Interviewer: The target is a bacterial DUF1330 domain-containing protein: MKGYWIAQSDVKDEAGHALYVKAAVEYLKRQGAKTLVVYRGRYEVVEGAPRSRQLVQEFPDYETALAAYHSEEYREIRKLRADTADVDLVIVEGVAPLL

The starting antibody Fv is: VH: QVQLQQSGPGLVKPSGTLSLTCAVSGASIYEFGLWSWVRQSPGRGLEWIGGIFVFEETTYSPSLKSRVTMSVDQPKNQFSLHLTSVTAADTAVYYCARFADYKDYWGQGTLVTVSS VL: DIQLTQSPSSLSVSVGDRVTITCRASQAIYNHLAWYQQKPGKAPKLLLYATSNLQSGVPSRFSGSGSGTDFTLTISSLQPEDFATYYCQHYSYYYFFGGGTKVEIK

Co-folded model of the target and the binder:
Amino acid sequence: MKGYWIAQSDVKDEAGHALYVKAAVEYLKRQGAKTLVVYRGRYEVVEGAPRSRQLVQEFPDYETALAAYHSEEYREIRKLRADTADVDLVIVEGVAPLL
Amino acid sequence: QVQLQQSGPGLVKPSGTLSLTCAVSGASIYEFGLWSWVRQSPGRGLEWIGGIFVFEETTYSPSLKSRVTMSVDQPKNQFSLHLTSVTAADTAVYYCARFADYKDYWGQGTLVTVSS
Amino acid sequence: DIQLTQSPSSLSVSVGDRVTITCRASQAIYNHLAWYQQKPGKAPKLLLYATSNLQSGVPSRFSGSGSGTDFTLTISSLQPEDFATYYCQHYSYYYFFGGGTKVEIK
């Protein structure tokens, strides 16, 4: 089963947040992440009050997704977004693939 | 103030590769936005070619995707267009641009002529 | 693929006229439609986004409306600087432009 980072964010400082994005892109590629959903502006809030940016990253498995978040390297990268964005992030295991 | 500065040759031989670069100053290419290429043939309308979004996610126009690649030069804060197997039909003014819902930036435009 | 059809392809008008340009999508596109103005030798300039939101610095004589498949750009009283070509754009996964409408002096 695949592992997933499901993130919602509101960015308060776009220029500062770009530093986080630059570091995170390179790091997540090395962890085997694939971008399934990236915030390209188009979305619709149908219920609730979600944050404005949606991101879904797929990892080879749940353990890889979890380890990617808890690594010392990501811990340092995360500091770059501490004051630039409000982030909700959930790490979840996917279902078995069909066929 | 954000500026997009284009560079690249204005003349390309048939069956060759068209290559253009867009240098971005005043903003990071990792800021929100679709970093795109658009072209305009003489006497015709605008045609979106493709773009790069954060996490280096690329999207190409279906009509061109077999001949198009785009790339990022992260240290130089630049993005580039490569269009292969060009013909006279690819003669156009090429623009780089950043699209966001509320604000665009555009390069100065580069006339590229495909001719022997 | 979504195709955008603008009409008319050109207009011959006078200063002070009310100008209406339409953009029809081949299928429903909700509100992700922009309008651009382009003068010869210049890059396009964003006028409106999300159907009806004016870009900063765009005069209030420009307005946009529509939903589903039919969208309209209106210039309430044409000014000399408004002679240009106008394009609609649907921006989703692809950023396709309409064919353009040239607004010329009568």
């Amino acid at each position: 089963m695949k592992g997933y980072w499901i993130a919602q964010s509101d960015v308060k400082d776009e220029a500062g947040h770009a530093l986080y994005v630059k570091a995170a892109v390179e790091y997540l590629k090395r962890q085997g992440a694939k971008t399934l959903v990236v915030y390209r502006g188009r979305y619709e809030v149908v219920e609730g009050a979600p944050r404005s940016r949606q991101l879904v990253q797929e990892f080879p498995d749940y353990e890889t997704a979890l380890a990617a978040y808890h690594s010392e390297e990501y811990r340092e990268i995360r500091k770059l977004r501490a004051d630039t964005a409000d982030v909700d992030l959930v790490i979840v295991e996917g279902v078995a693939p069909l066929l | 103030q954000v500026q997009l500065q284009q560079s690249g040759p204005g003349l390309v031989k048939p069956s060759g590769t068209l290559s253009l670069t867009c240098a971005v100053s005043g903003a990071s290419i990792y800021e929100f936005g679709l970093w795109s290429w658009v072209r305009q043939s003489p006497g015709r309308g605008l045609e979106w070619i493709g773009g790069i979004f954060v996490f280096e996610e690329t999207t190409y126009s279906p009509s061109l995707k077999s001949r198009v690649t785009m790339s990022v030069d992260q240290p130089k804060n630049q993005f580039s267009l490569h269009l292969t197997s060009v013909t006279a039909a690819d003669t156009a003014v090429y623009y780089c641009a950043r699209f966001a819902d509320y604000k665009d930036y555009w390069g100065q435009g580069t006339l590229v002529t495909v001719s022997s | 693929d979504i195709q955008l059809t603008q009409s008319p392809s050109s207009l011959s008008v006078s200063v002070g006229d009310r100008v209406t340009i339409t953009c029809r999508a081949s299928q429903a596109i909700y509100n992700h439609l922009a309008w651009y103005q382009q003068k010869p030798g210049k890059a396009p300039k964003l006028l409106l986004y999300a159907t009806s939101n004016l870009q900063s610095g765009v005069p209030s004589r420009f307005s946009g409306s529509g939903s589903g498949t039919d969208f309209t750009l209106t210039i309430s009283s044409l000014q000399p600087e408004d002679f240009a070509t106008y394009y609609c754009q649907h921006y989703s996964y692809y950023y396709f432009f309409g064919g353009g409408t040239k607004v010329e002096i009568k």

Designer: All structures and binding outcomes here are computational predictions, and none has been measured experimentally.

Interviewer: Numbering sequentially along each chain, what happens with heavy-chain Tyr30→Ser and Phe53→Asn?

Designer: The model finds this variant much less likely to bind, and cannot place it reliably. In the parent sequence, Tyr30 lies against the target's helical Ala18, Val21 and Lys22, and Phe53 against its Val38, Tyr39 and Arg40. Small polar side chains probably cannot replace that aromatic surface.

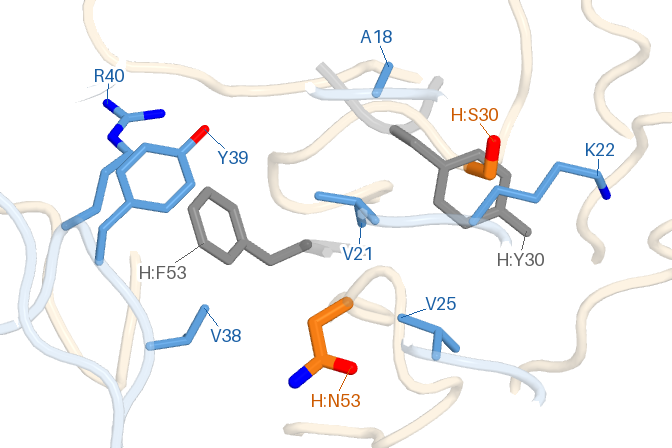
Heavy-chain Tyr30→Ser and Phe53→Asn, with old side chains gray, new ones orange and target residues, including Val21 and Tyr39, blue. Each close-up shows one of several predicted models, with close polar atoms joined by dashes; a bond that most other predictions lack is treated as absent in the text.

Interviewer: What about heavy-chain Glu31→Trp with light-chain His32→Phe?

Designer: Predicted binding becomes less likely. Trp31 meets the same target residues as the glutamate, Glu14 and Ala15, while Phe32 settles against the target's Arg42 and Tyr43. Elsewhere, heavy-chain Val54 leaves target Tyr39 and the salt bridges rearrange. With both gains and losses, the contacts give no clear cause.

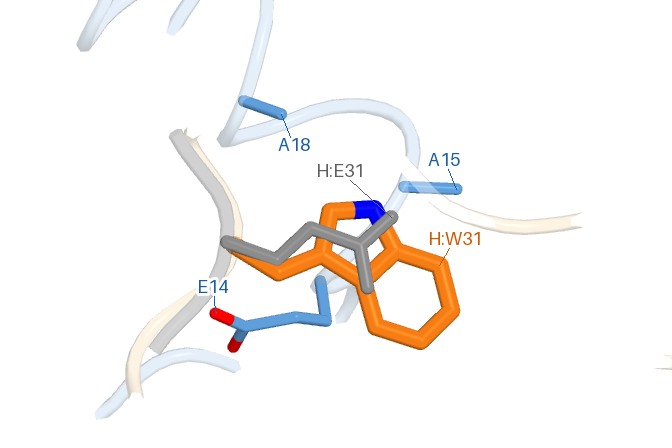
Heavy-chain Glu31→Trp beside target Glu14, Ala15 and Ala18.

Interviewer: And heavy-chain Glu31→Asp and Leu34→Arg, with light-chain Tyr95→Met?

Designer: That variant is far less likely to bind, by the model, and has no dependable pose. Leu34 originally rests against target Arg40, so an arginine there could bring repulsion. Shortening Glu31 beside target Glu14 and Ala15, or replacing Tyr95, which only grazes Arg40, may also contribute.

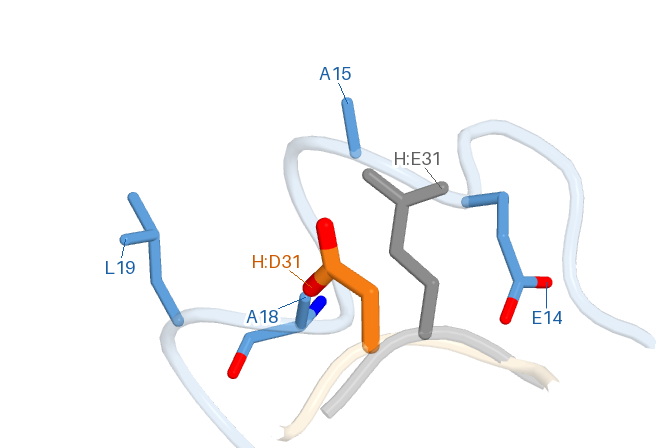
Heavy-chain Glu31→Asp, overlaid on the parent's pose, near target Glu14 and Ala15.

Interviewer: How does heavy-chain Phe53→Ile fare with light-chain His32→Pro?

Designer: Its modeled chance of binding drops sharply, leaving the pose uncertain. Isoleucine is hydrophobic but lacks the flat ring that covers the target's Val38 to Arg40. His32 hardly reaches target Arg42, though proline could distort its loop, CDR-L1.

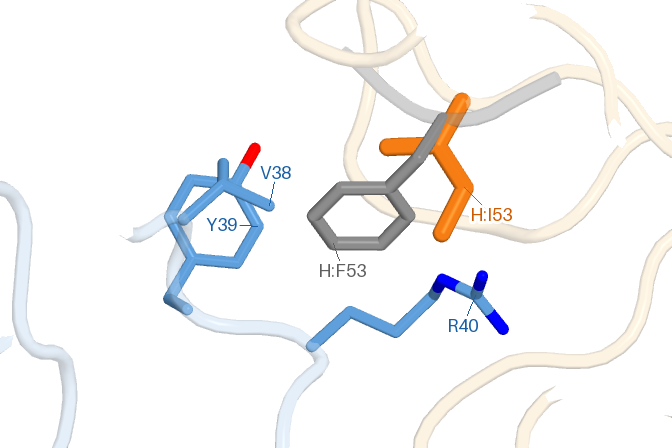
Heavy-chain Phe53→Ile with target Val38, Tyr39 and Arg40.

Interviewer: What does heavy-chain Glu56→Tyr do alone?

Designer: It makes binding more likely in the model, and this becomes the parent sequence. The glutamate's salt bridge to target Lys29 gives way to a ring lying against the target's Val25, Thr35 and Val38, a largely nonpolar patch that plausibly suits it. The pose also shifts: heavy-chain Phe32 gains target Arg40 but loses its backbone hydrogen bond to Glu14, and heavy-chain Tyr30 leaves target Ala18 and Val21.

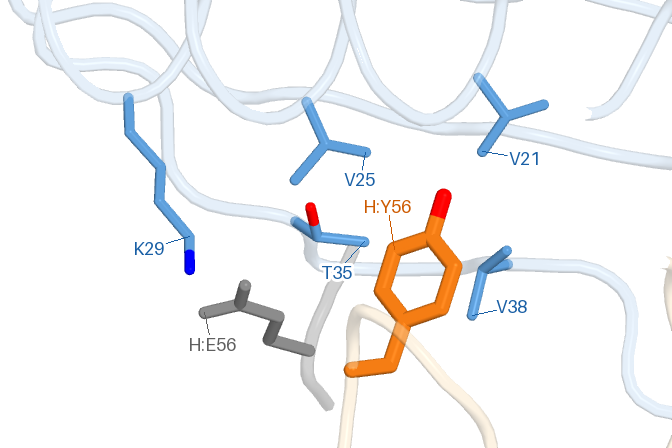
Heavy-chain Glu56→Tyr among target Val25, Lys29, Thr35 and Val38.

Interviewer: Next, heavy-chain Phe55→Gly and Glu57→Tyr, with light-chain Ser92→Arg?

Designer: The prediction is much less favorable to binding, with no reliable placement. Glycine removes the ring lying on the target's Val21, Lys22 and Val25, and tyrosine cannot keep Glu57's salt bridge to target Arg40. Arg92 also puts positive charge where the serine touches target Arg42. Any of these could hurt.

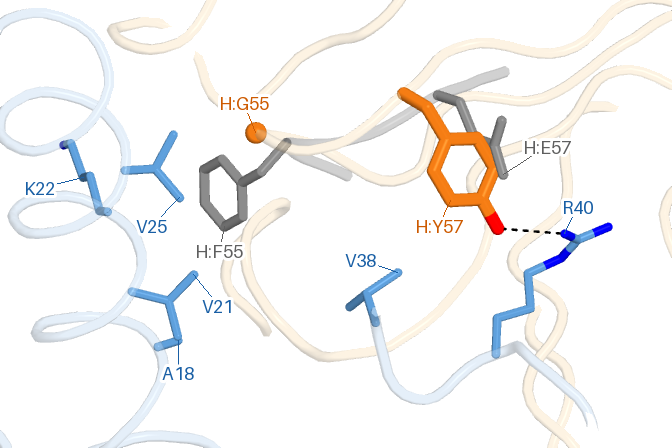
Heavy-chain Phe55→Gly and Glu57→Tyr near target Val21, Val25 and Arg40.

Interviewer: What about Glu31→Met, Phe53→Val and Phe55→Asp, all heavy-chain?

Designer: By the model, binding is far less likely, and no convincing pose emerges. Valine offers the target's Val38 to Arg40 less surface, and aspartate brings charge to a site beside its Val21 and Val25. Those seem plausible costs, though Met31's effect near target Glu14 cannot be separated out.

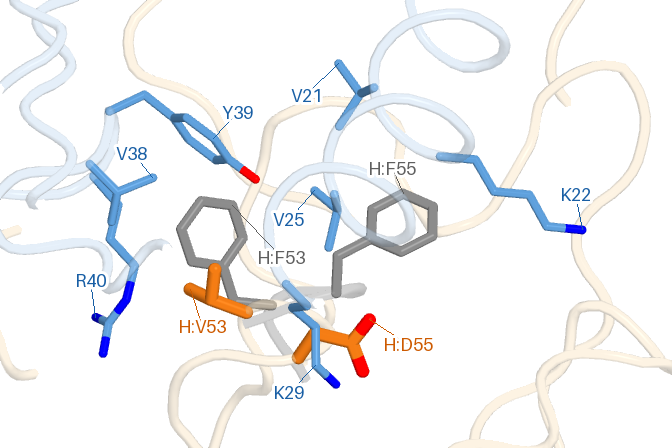
Heavy-chain Phe55→Asp and Phe53→Val with target Val21, Val25, Val38 and Tyr39.

Interviewer: And heavy-chain Asp101→Gln with light-chain Ser92→Arg?

Designer: This pair is predicted to be much less likely to bind. In this parent, Asp101 of CDR-H3 forms a salt bridge with target Arg53 and a hydrogen bond with Tyr39, despite sitting near the like-charged Glu14. Neutral glutamine loses both and only brushes the target's Tyr43 and Ser52. Arg92 finds no lasting partner, and light-chain His32 loses its hydrogen bond to target Arg42. Both substitutions make the binder more positive near target arginines, which may explain the decline.

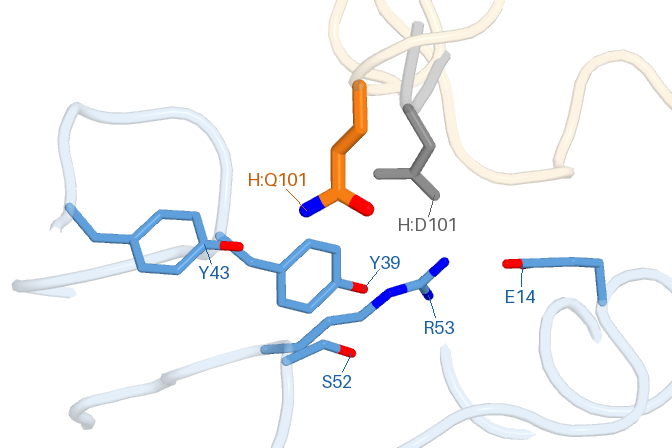
Heavy-chain Asp101→Gln with target Glu14, Tyr39, Tyr43, Ser52 and Arg53.

Interviewer: What follows from heavy-chain Tyr56→Arg and light-chain Ser92→Lys?

Designer: A steep fall in the computed likelihood of binding, and an unresolved pose. Arginine replaces the ring on the target's Val25, Thr35 and Val38, while lysine replaces the serine beside its Arg42. Repulsion from the target's basic residues is again a reasonable guess.

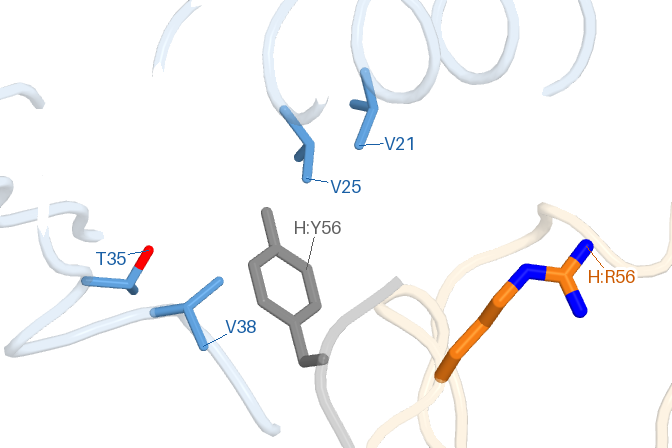
Heavy-chain Tyr56→Arg, overlaid on the parent's pose, near target Val25, Thr35 and Val38.

Interviewer: And heavy-chain Phe53→Asp by itself?

Designer: Much less likely to bind, according to the model, which settles on no pose. Here a single substitution is responsible. Although target Arg40 is nearby, a negative charge apparently cannot replace the ring's packing across Val38, Tyr39 and Arg40.

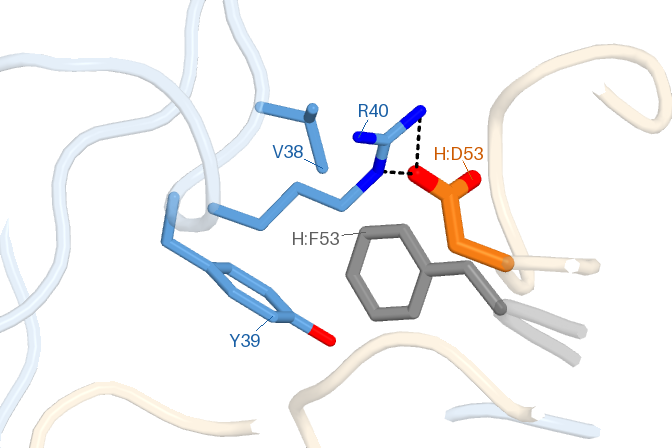
Heavy-chain Phe53→Asp beside target Val38, Tyr39 and Arg40.

Interviewer: How about heavy-chain Tyr56→Glu and Glu57→Asp, with light-chain Ser92→Asp?

Designer: The model rates binding far less likely and offers no trustworthy arrangement. The tyrosine's packing on target Val25, Thr35 and Val38 is given up, the side chain bridging to target Arg40 is shortened, and the serine beside target Arg42 becomes charged. Which matters most is unclear, but adding negative charge near arginines is evidently no guarantee.

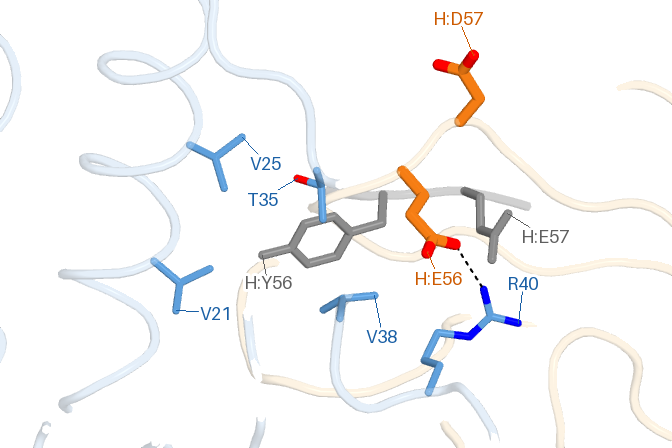
Heavy-chain Tyr56→Glu and Glu57→Asp near target Val25, Val38 and Arg40.

Interviewer: What if heavy-chain Tyr56→Glu comes with light-chain His32→Tyr and Tyr94→Glu?

Designer: That variant is more likely to bind, by the model, and all three substitutions enter the parent sequence. The pose shifts, and Glu56 touches target Val38 and takes over the salt bridge to Arg40 from heavy-chain Glu57. Tyr32 lies against target Arg42 without the histidine's hydrogen bond, and position 94 makes no stable contact before or after. Heavy-chain Tyr30 regains target Ala18 and Val21, and heavy-chain Phe32 its backbone bond to Glu14. No substitution earns the credit alone, but the value of Glu56 seems to depend on its companions.

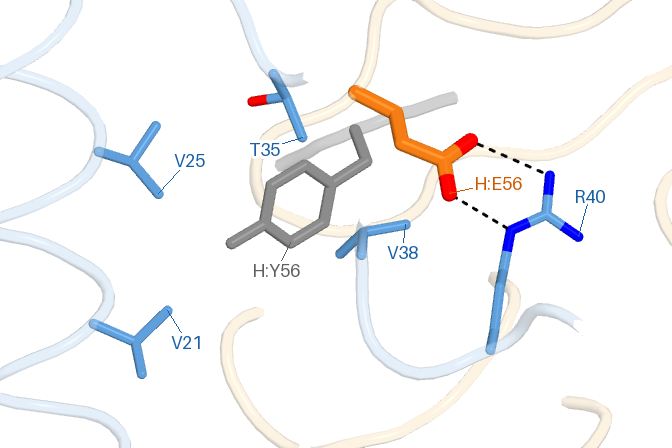
Heavy-chain Tyr56→Glu with target Val25, Thr35, Val38 and Arg40.

Interviewer: Then heavy-chain Phe53→Val and Phe55→Tyr, with light-chain Tyr32→Arg?

Designer: Modeled binding is much less likely, with no clear pose. Phe53 again loses its ring, and arginine replaces a tyrosine lying against target Arg42. Phe55 now sits among the target's Val21, Ala24, Val25, Thr35, Tyr39 and Leu55, where a hydroxyl might be awkward, but the other substitutions could account for the result.

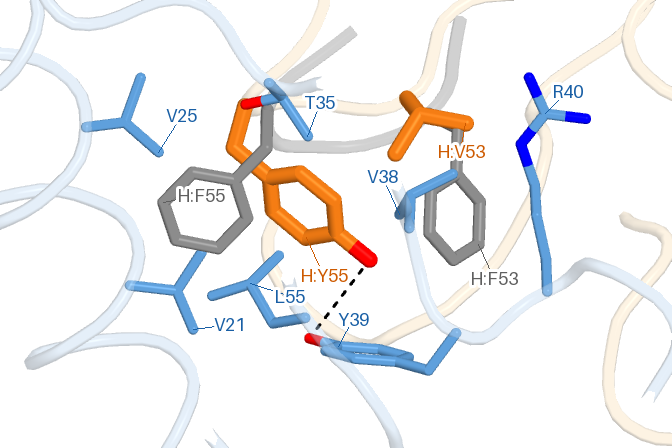
Heavy-chain Phe55→Tyr and Phe53→Val near target Val21, Val38, Tyr39 and Leu55.

Interviewer: And heavy-chain Tyr30→Phe with Phe55→Gly?

Designer: The predicted chance of binding falls a long way, and the placement is unreliable. Phe30 retains a ring that could meet the target's Ala18, Val21 and Lys22. Glycine leaves nothing to fill Phe55's hydrophobic pocket, so it is the likelier cause, though not tested alone.

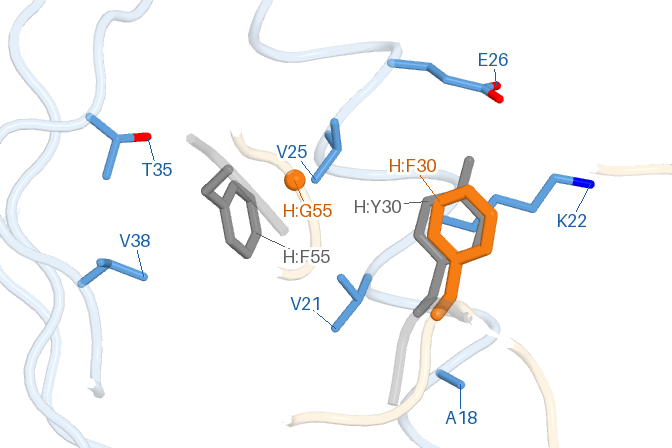
Heavy-chain Phe55→Gly and Tyr30→Phe near target Ala18, Val21, Lys22 and Val25.

Interviewer: What about heavy-chain Phe55→Trp and Glu57→Asp?

Designer: Binding becomes more likely in the model, and both are carried into the parent sequence. Tryptophan keeps most of the phenylalanine's packing and its backbone hydrogen bond to target Thr35. It also reaches the target's Leu28 and Gln57 and hydrogen-bonds to Tyr39. Position 57 has no persistent contact either way, so the larger ring with its polar NH probably drives the gain, although the two changed together.

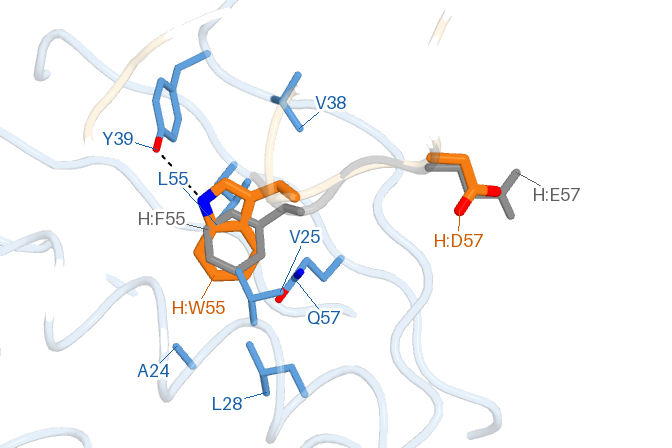
Heavy-chain Phe55→Trp and Glu57→Asp with target Val25, Leu28, Tyr39, Leu55 and Gln57.

Interviewer: How do heavy-chain Phe53→Ala and Thr59→Tyr fare?

Designer: They leave the variant far less likely to bind, by the model. Alanine still touches target Arg40 but loses Val38 and Tyr39. Tyr59 only skims Arg40, where threonine made a hydrogen bond. Both changes appear to loosen the hold on this target loop.

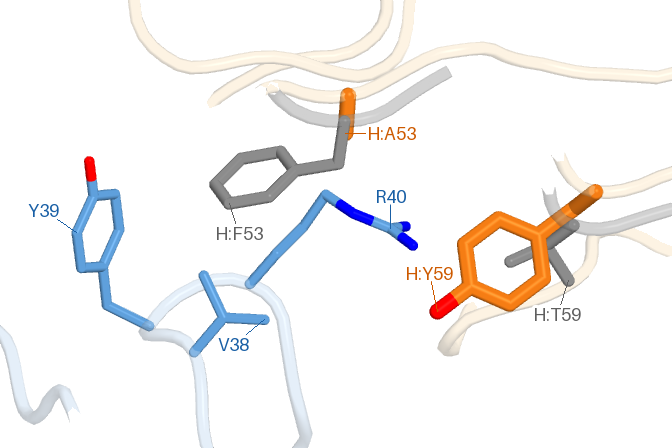
Heavy-chain Phe53→Ala and Thr59→Tyr beside target Val38, Tyr39 and Arg40.

Interviewer: And light-chain Tyr91→Asp with Tyr93→Trp?

Designer: The model makes this one less likely to bind. Trp93 keeps the packing on the target's Arg40 and Gly41 and adds Val38, but loses the backbone hydrogen bond to Arg40. Asp91 loses the tyrosine's faint contact with target Arg42, and light-chain Ser92 also leaves that arginine. The added bulk may not repay those losses.

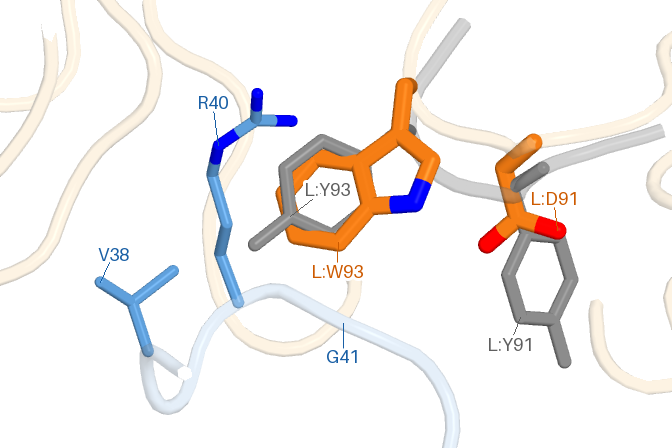
Light-chain Tyr93→Trp and Tyr91→Asp near target Val38, Arg40 and Gly41.

Interviewer: Which design comes out best overall?

Designer: The one carrying heavy-chain Phe55→Trp and Glu57→Asp and light-chain His32→Tyr and Tyr94→Glu, with heavy-chain position 56 back at glutamate. It is predicted to be far more likely to bind than the start, with a confidently modeled interface.

Its sequence is: VH: QVQLQQSGPGLVKPSGTLSLTCAVSGASIYEFGLWSWVRQSPGRGLEWIGGIFVWEDTTYSPSLKSRVTMSVDQPKNQFSLHLTSVTAADTAVYYCARFADYKDYWGQGTLVTVSS VL: DIQLTQSPSSLSVSVGDRVTITCRASQAIYNYLAWYQQKPGKAPKLLLYATSNLQSGVPSRFSGSGSGTDFTLTISSLQPEDFATYYCQHYSYEYFFGGGTKVEIK

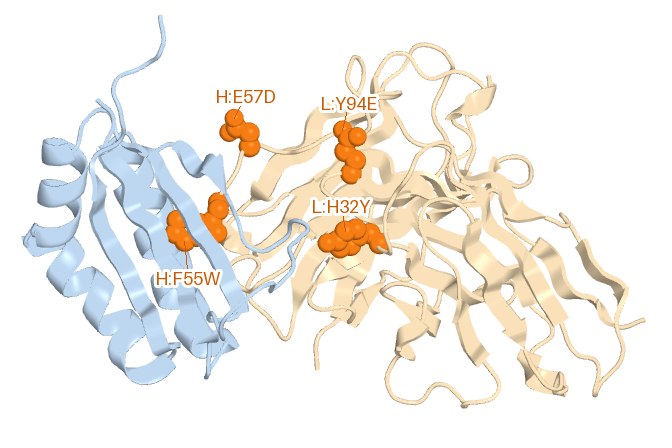
The final complex, with the target pale blue, the binder pale orange and side chains that differ from the start as orange spheres.

Interviewer: So what does this target want from a binder?

Designer: The predictions favor aromatic packing, centered on CDR-H2. Heavy-chain Phe53 covers the target's Val38 to Arg40, and every variant replacing it fares much worse. Heavy-chain position 55 suits a large ring, with tryptophan filling the pocket around target Val21, Val25, Leu28 and Leu55. Heavy-chain Tyr30 and Phe32 extend the contact to the target's Ala18 and Glu14.

Target Arg40 is held by a salt bridge from heavy-chain Glu56 and hydrogen bonds from heavy-chain Thr59 and the light-chain Tyr93 backbone, although tyrosine also works at heavy-chain 56 in a shifted pose. Target Arg42 lies against light-chain Tyr32 and the small Ser92.

The predictions argue against small or charged residues at heavy-chain 53 and 55, added positive charge near the target's arginines, and any charge at light-chain 92. Apart from Phe53, those cautions rest on combined substitutions and are less certain.